# Nanobody recognition of a helical surface on Pcc1

The starting design is a 124-residue nanobody that rests against a largely helical surface of the transcription factor Pcc1 from Galdieria. All structures and binding effects described here come from computational prediction, not from experiment.

Target sequence: MESESSTWPCYEEHWVPFASPDLALVALKSIQADPELRPNQVKRILSVQDNSLHVQLYAKDERALRMALQSLQQMIYVVQTAITWFSTDYWKTAA

Starting nanobody: QVQLVESGGGLVQAGGSLRLSCAASERIPSFTPMGWFRQAPGKEREFVAAIFWGSGSTDYADSVKGRFTISRDNNKNTISLQMNSLKPEDTAVYYCAALEFSLSGGRVVPKTHWGQGTQVTVSS

The two are predicted to dock like this:
Amino acid sequence: MESESSTWPCYEEHWVPFASPDLALVALKSIQADPELRPNQVKRILSVQDNSLHVQLYAKDERALRMALQSLQQMIYVVQTAITWFSTDYWKTAA
Amino acid sequence: QVQLVESGGGLVQAGGSLRLSCAASERIPSFTPMGWFRQAPGKEREFVAAIFWGSGSTDYADSVKGRFTISRDNNKNTISLQMNSLKPEDTAVYYCAALEFSLSGGRVVPKTHWGQGTQVTVSS
């Protein structure tokens, strides 16, 4: 753990708001089920705090951090869109 | 693109049970909502049950809560609908659906994929 922290000098954290803690948890579980990370370059820690998905990213350098952040932002955007469509009549009328 | 094939429909007496299955032709992304809709003759299609593939979180129409259970099998790339305590009003064609998302120019584009349907008939 401590050895990994010294290997991962670049760090960012973000809070992504959702309408409820239950929806933040859906996002967390959905993102965690996709295991494709670069485990030798990036460490990703996700949790739910109140209505928000808390994201902590550690990376070996700034390029790895930026790439990991971009990938995660895309996953979060897709999950937010899926939640919106799942909870609205759009899905029921898309046929 | 993904193709969905339903199975398990049939004729059953009121109070009985059926299990529907829906097989997807390719691996389902973890954030894909999948579920079941149904349409009775002369009625509009209605939502029955759904599951987020990755989280396993579920949602049900009020009319089926406590009687129907949606589930997934990652290894078989399938979802199922266990239908218990069936009533004549559950008679309908049941459709499997998946809400696929793709990125196009940095935008998420949703598309619903539908199966061909499987008939469920509940006799009194």

Residues are numbered sequentially along each chain, not by an antibody scheme. In CDR1, the binder's Ser30 hydrogen-bonds to the backbone of the target's Ser30, Phe31 covers target Val78 and Val79, and Pro33 meets target Phe86 and Trp91. Phe52 of CDR2 lies among target Val26, Ala82, Ile83 and Phe86. CDR3 follows the target from Gln74 to Trp91, while framework aromatics reach target Trp91, Lys92 and Ala95.

Each round changes the binder and is compared with the running best, initially this design.

## Round 1

Ser30→Asp with Pro110→Leu is predicted to diminish binding, and the starting design stays. The variant cannot be placed reliably, so its contacts are unknown. Beforehand, Ser30 supplied a hydrogen bond and Pro110 lay against target Trp85. Losing proline's rigidity may unsettle CDR3, but the changes are not separated here.

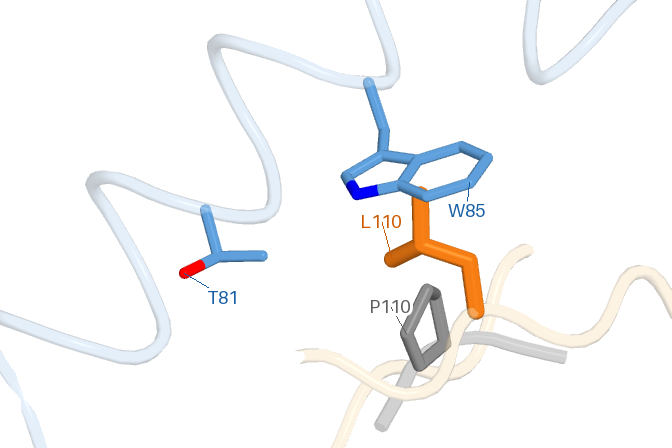
Pro110→Leu laid onto the earlier pose near target Thr81 and Trp85, with the old side chain gray, the new one orange and target residues blue. Here and below, any dashes link polar atoms that lie close in one sampled model; the discussion ignores those that don't recur across predictions.

## Round 2

Phe31→Tyr with Leu103→Ile is predicted to boost binding greatly, and both enter the running best. Tyr31 keeps target Val78 and Val79 and extends to target Ser30 and Ala82. Ile103 retains target Gln74 and adds Val78. The binder's Ser30 loses its hydrogen bond, so broader coverage of the small, mostly nonpolar target side chains probably outweighs that loss. Neither change can be credited alone.

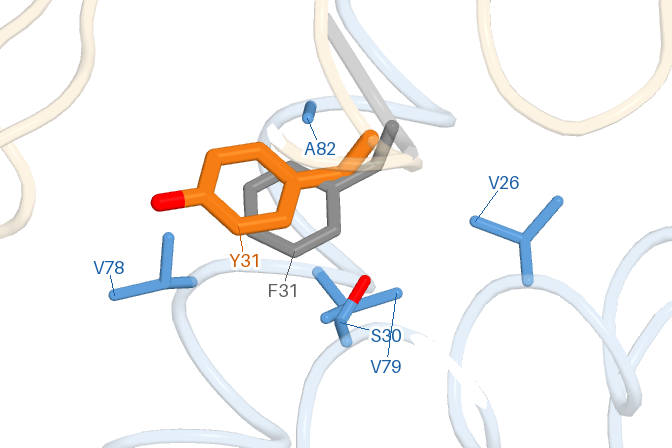
Phe31→Tyr, with the old binder laid onto the new pose, beside target Ser30, Val78, Val79 and Ala82.

## Round 3

Leu99→Met with Phe101→Tyr sharply diminishes predicted binding and is discarded. No dependable binding arrangement emerges. Leu99 had contacted target Trp85 and Trp91, and Phe101 target Thr81, Ala82 and Trp85. Although both changes look conservative, this patch may have little tolerance for a more flexible chain or an added hydroxyl.

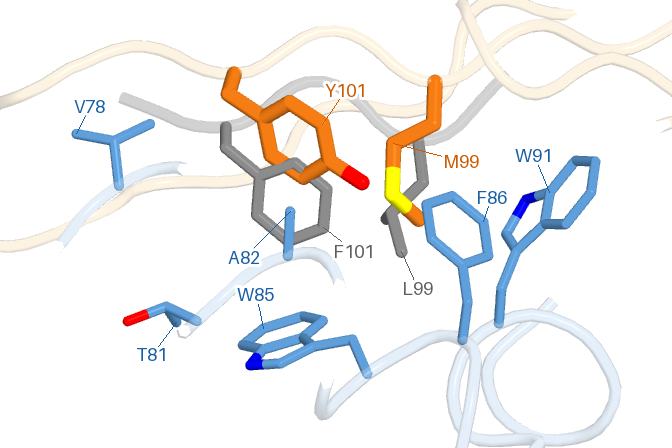
Phe101→Tyr and Leu99→Met near target Thr81, Ala82, Trp85 and Trp91.

## Round 4

Pro33→Thr is predicted to boost binding and joins the running best. Threonine meets the same target residues, Phe86 and Trp91, and the differences appear nearby. Binder Phe47 gains target Trp91 and Ser57 gains target Phe86, while Phe37 leaves target Lys92. A compact residue without proline's backbone constraint may let the binder settle more closely around these rings.

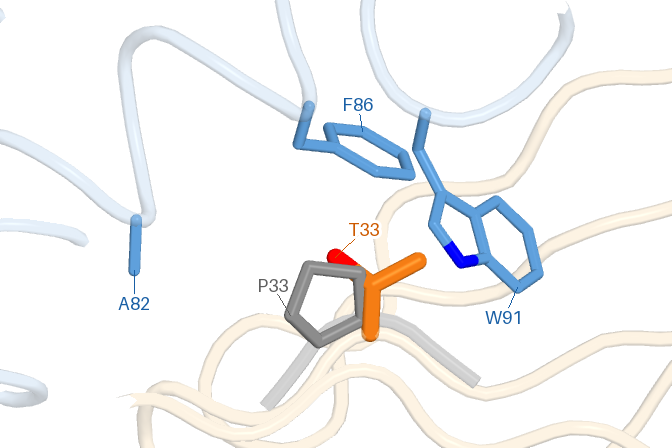
Pro33→Thr beside target Ala82, Phe86 and Trp91.

## Round 5

Gly35→Asp with Val108→Leu is expected to diminish binding greatly, so neither is kept. The variant's position on the target is uncertain. Gly35 had grazed target Trp91, and Val108 had fitted against target Tyr77, Val78 and Thr81. A charge beside the tryptophan or extra bulk against the helix could be responsible.

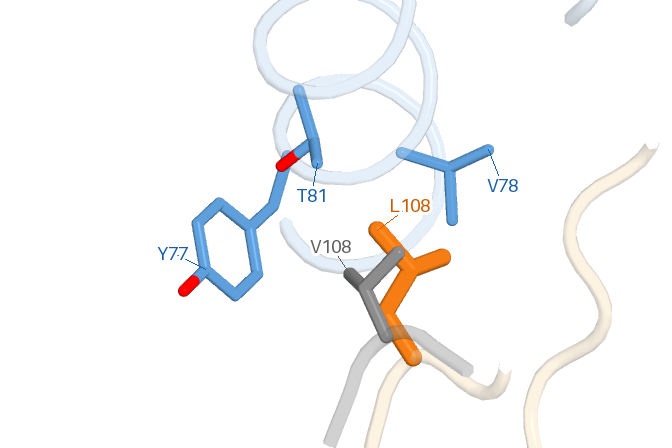
Val108→Leu laid onto the earlier pose near target Tyr77, Val78 and Thr81.

## Round 6

Phe52→Ser is predicted to diminish binding severely and is dropped. The prediction no longer settles on a trustworthy complex. Phenylalanine had bridged target Val26 on one helix and Ala82, Ile83 and Phe86 on another. Small, polar serine presumably leaves that hydrophobic site unfilled, which suggests that the ring is an anchor.

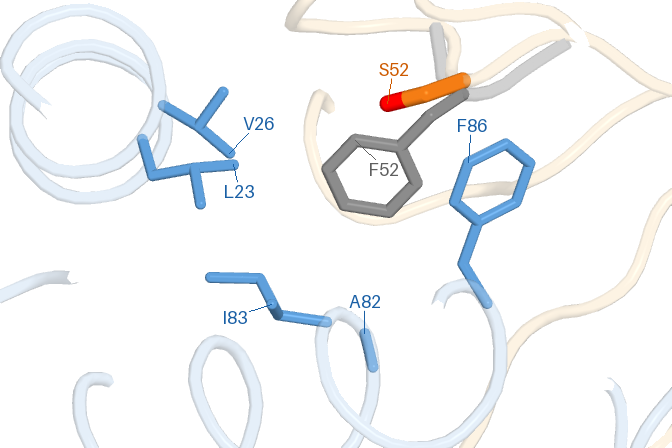
Phe52→Ser laid onto the earlier pose among target Val26, Ala82, Ile83 and Phe86.

## Round 7

Ser30→Asp with Lys111→Asp boosts predicted binding, and the pair is carried forward. Binder position 30 moves from target Val26 to Lys29, a plausible neighbor for a negative charge, although no salt bridge is seen. Position 111 makes no persistent contact in either form, so any contribution from it is unexplained. Asp30 also appeared in round 1, but with a different partner change and while Ser30 still had a hydrogen bond to lose.

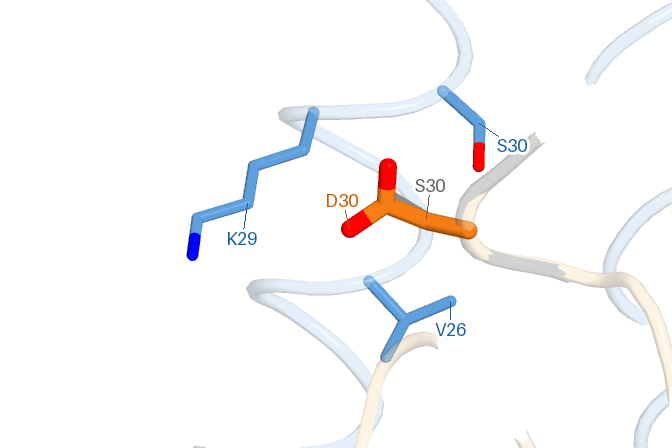
Ser30→Asp near target Val26, Lys29 and Ser30.

## Round 8

Ile51→Val with Gly54→Asp is predicted to diminish binding greatly, leaving the running best unchanged. Position 51 only brushes target Phe86 either way. Asp54 leans on target Val26, which glycine scarcely reached, and forms a salt bridge with target Lys29. However, Phe52 loses target Ala82 and Ile83. The new ion pair seems poor compensation for an unseated anchor.

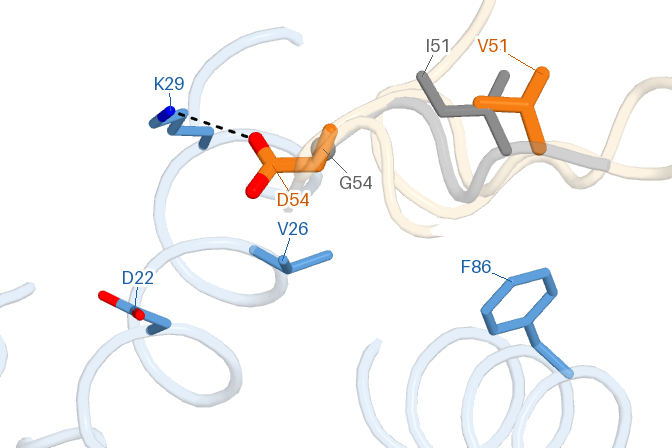
Gly54→Asp and Ile51→Val near target Val26, Lys29 and Phe86.

## Round 9

With Thr33→Ile and Phe52→Glu, predicted binding diminishes steeply, and the variant is set aside. The binder adopts a different pose, in which Ile33 adds target Ser87 and Thr88 to Phe86 and Trp91. Glu52 abandons the hydrophobic site and merely skims target Thr88, consistent with the cost of burying a charge.

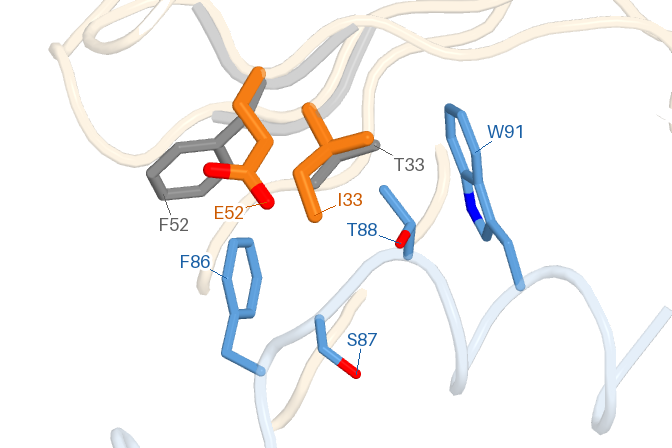
Thr33→Ile and Phe52→Glu, with the old binder laid onto the new pose, near target Phe86, Ser87, Thr88 and Trp91.

## Round 10

Phe52→Ile with Ser55→Tyr is expected to diminish binding greatly and is not retained. Tyr55 spreads over target Asp22, Leu23 and Val26, where serine made only glancing contact with Val26. Yet Ile52 holds only target Phe86, and Ser57 loses that residue. Hydrophobicity alone appears insufficient at position 52, where the ring's reach probably matters.

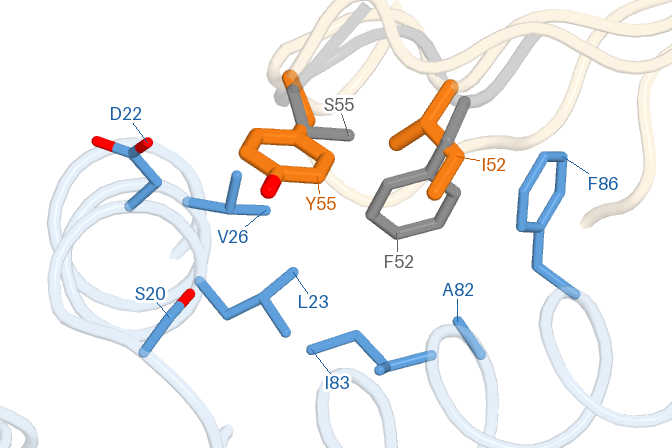
Phe52→Ile and Ser55→Tyr near target Asp22, Leu23, Val26 and Phe86.

## Round 11

Phe52→Gln with Pro110→Ala strongly diminishes predicted binding, and the running best stands. Gln52 keeps target Phe86 but loses Val26, Ala82 and Ile83. Ala110 still meets target Trp85, while binder Ala97 gains target Trp91 and Phe101 loses target Thr81. Replacing the anchoring ring with a polar amide is the likelier cause.

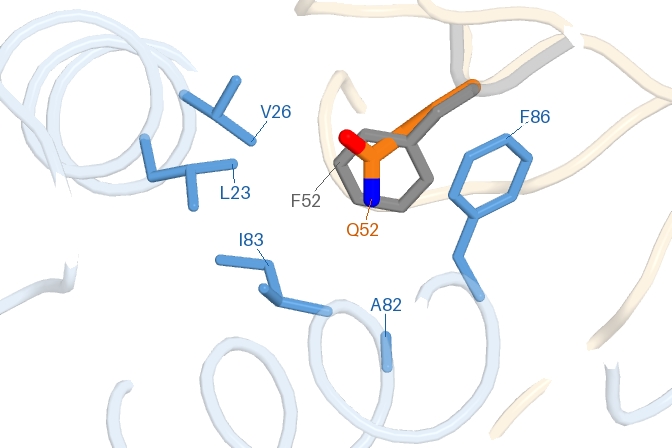
Phe52→Gln among target Val26, Ala82, Ile83 and Phe86.

## Round 12

Tyr31→Ile with Leu99→Glu is predicted to diminish binding and is rejected. Ile31 retains target Val79 and Ala82 but gives up target Ser30 and Val78. Glu99 stays against target Trp85 and Trp91 and gains a hydrogen bond to Trp85. That bond may not repay the reduced coverage or the placement of a charge between aromatic rings.

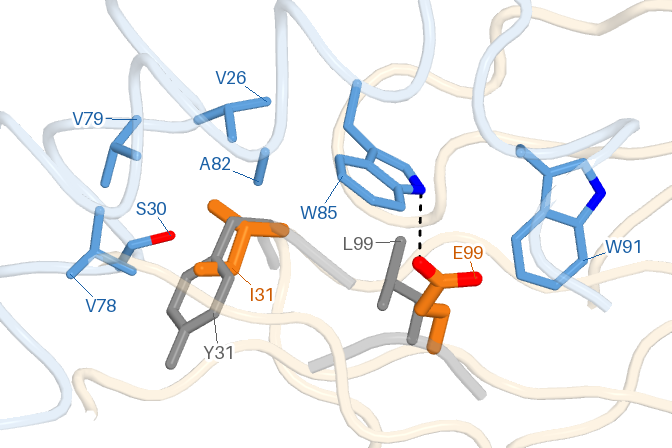
Tyr31→Ile and Leu99→Glu near target Val78, Val79, Ala82, Trp85 and Trp91.

## Round 13

Thr33→Met diminishes predicted binding, so threonine remains. Methionine adds target Ala82 and Trp85 to Phe86 and Trp91, and binder Asp30 gains a salt bridge with target Lys29. Tyr31, however, loses target Ala82. The longer side chain may crowd its neighbors, though the contacts do not fully explain the decline.

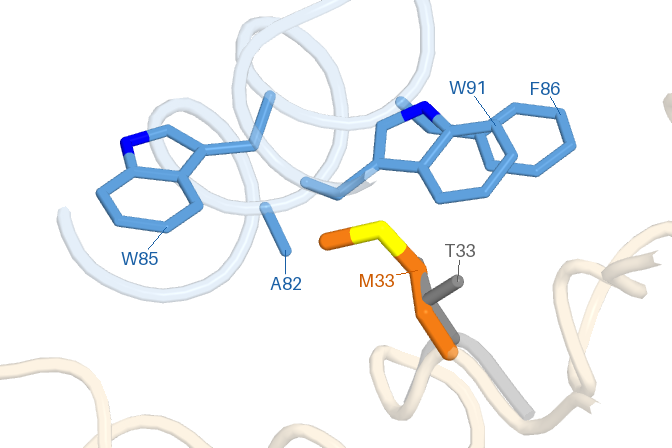
Thr33→Met beside target Ala82, Trp85, Phe86 and Trp91.

## Round 14

Tyr31→Leu with Ile51→Thr is expected to diminish binding, and neither is adopted. Position 51 remains at the margin of target Phe86. Leu31 keeps target Ser30, Val79 and Ala82 but misses Val78, while Ile103 loses target Gln74. Both aromatics tried at position 31 reach target Val78 and neither aliphatic does, suggesting that a ring spans this surface better.

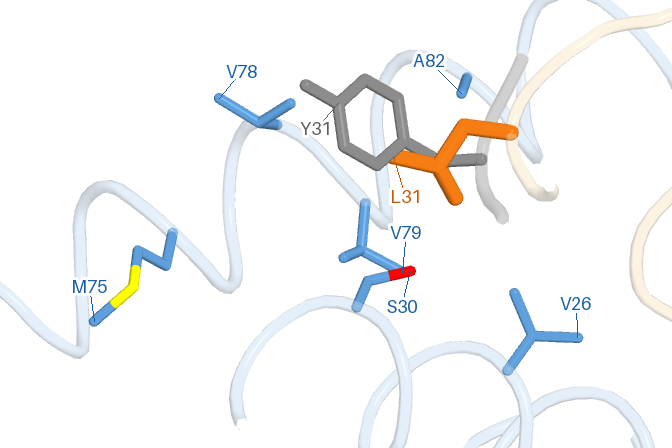
Tyr31→Leu near target Ser30, Val78, Val79 and Ala82.

## Round 15

Phe52→Gly with Phe101→Leu is predicted to diminish binding drastically and goes no further. Gly52 has no lasting target contact, and the binder sits in another pose. Leu101 trades target Thr81, Ala82 and Trp85 for Val26 and Phe86, apparently drifting into the site that Phe52 vacated.

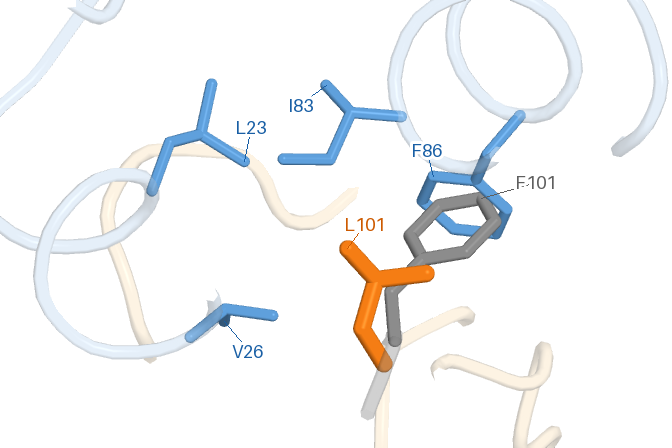
Phe101→Leu, with the old binder laid onto the new pose, near target Val26 and Phe86.

## Round 16

Gly54→Ile greatly diminishes predicted binding, and glycine is kept. The variant has no credible placement. Since Gly54 hardly met target Val26, its value probably lies in its small size or backbone freedom. Together with round 8, this suggests that a side chain here disturbs the loop presenting Phe52.

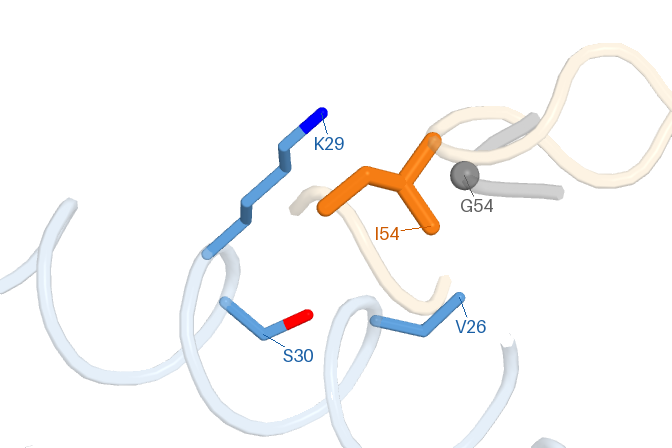
Gly54→Ile near target Val26, Lys29 and Ser30.

## Round 17

Ile51→Arg with Phe52→Pro is expected to diminish binding severely and is discarded. Pro52 makes no stable contact, and the binder shifts so that Arg51 grazes target Thr88 instead of Phe86. Binder Ala50 and Asp59 gain target Thr88, and Asp59 also gains target Lys92. Meanwhile, Thr33, Phe37 and Leu99 lose target Phe86, Ala95 and Trp85, respectively. Removing the anchor seems to loosen the surrounding interface.

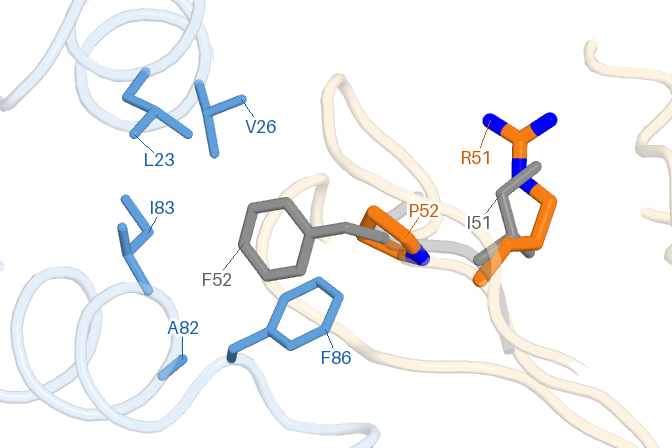
Phe52→Pro and Ile51→Arg near target Val26, Ala82, Ile83 and Phe86.

## Round 18

Ser57→Glu with Thr112→Trp leaves predicted binding essentially unchanged, and the running best is retained. Position 57 keeps target Phe86. Trp112 covers target Trp91, Ala94 and Ala95, where threonine only brushed Ala94. However, Leu99 loses target Trp91 and Ile103 loses target Gln74, so gains and losses may cancel.

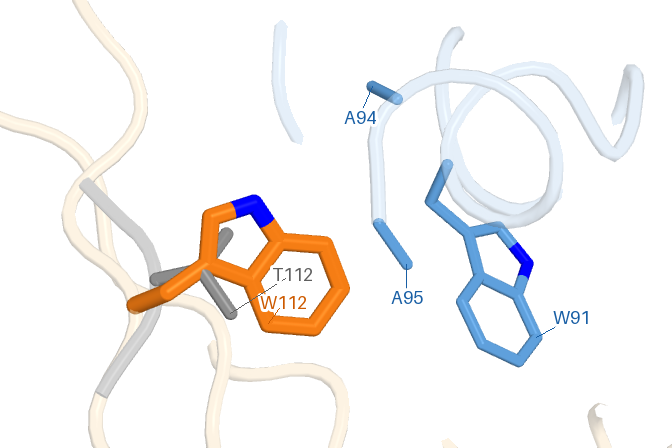
Thr112→Trp beside target Trp91, Ala94 and Ala95.

## Round 19

Phe52→Gln with Gly54→Leu is predicted to diminish binding greatly and is not kept. No reliable complex is obtained. The pair removes the ring from the site around target Ala82, Ile83 and Phe86 and adds bulk near target Val26. Earlier rounds suggest that either could be damaging.

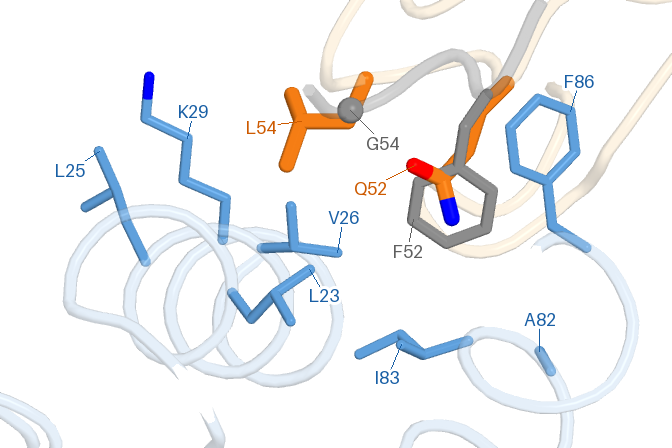
Phe52→Gln and Gly54→Leu near target Val26, Lys29, Ile83 and Phe86.

## The resulting design and the target's preferences

The best design overall comes from round 7 and carries Ser30→Asp, Phe31→Tyr, Pro33→Thr, Leu103→Ile and Lys111→Asp. It is predicted to bind far better than the start, and its interface is modelled with confidence.

Final nanobody: QVQLVESGGGLVQAGGSLRLSCAASERIPDYTTMGWFRQAPGKEREFVAAIFWGSGSTDYADSVKGRFTISRDNNKNTISLQMNSLKPEDTAVYYCAALEFSISGGRVVPDTHWGQGTQVTVSS

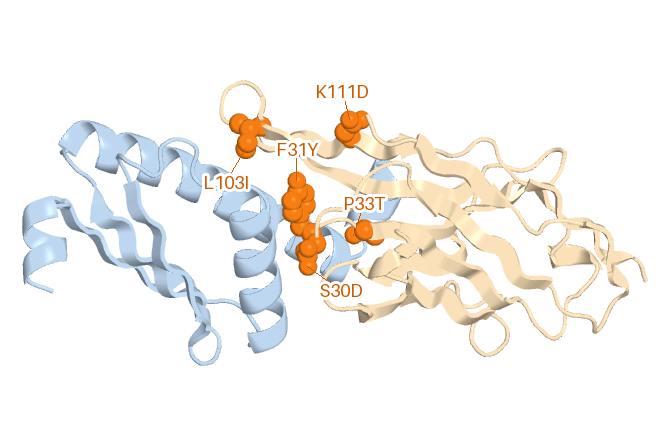
The whole final complex, with the target pale blue, the binder pale orange and side chains that differ from the start as orange spheres.

The predictions favor a binder that covers this helical surface with well-fitted, mostly nonpolar side chains. The clearest requirement is Phe52, set among target Val26, Ala82, Ile83 and Phe86, with glycine at binder position 54. Every variant replacing either has much weaker predicted binding.

Around this anchor, the predictions favor an aromatic at position 31, here tyrosine, over target Val78 and Val79, and compact threonine at 33 against target Phe86 and Trp91. In CDR3, Leu99, Phe101, Ile103, Val108 and Pro110 provide hydrophobic cover along target Gln74 to Trp91, although they were only ever changed in pairs with other changes. Framework Phe37, Phe47 and Trp114 cover the region from target Trp91 to Ala95.

Charge appears best placed at the edges. Binder Asp30 lies beside target Lys29, and Asp59 forms a salt bridge with target Lys92, albeit close to the like-charged target Asp89. The predictions disfavor shrinking the anchor or making it polar, adding a side chain at 54, and lengthening the one at 33. New contacts, even salt bridges, bring no predicted benefit when they come at the expense of the central hydrophobic fit.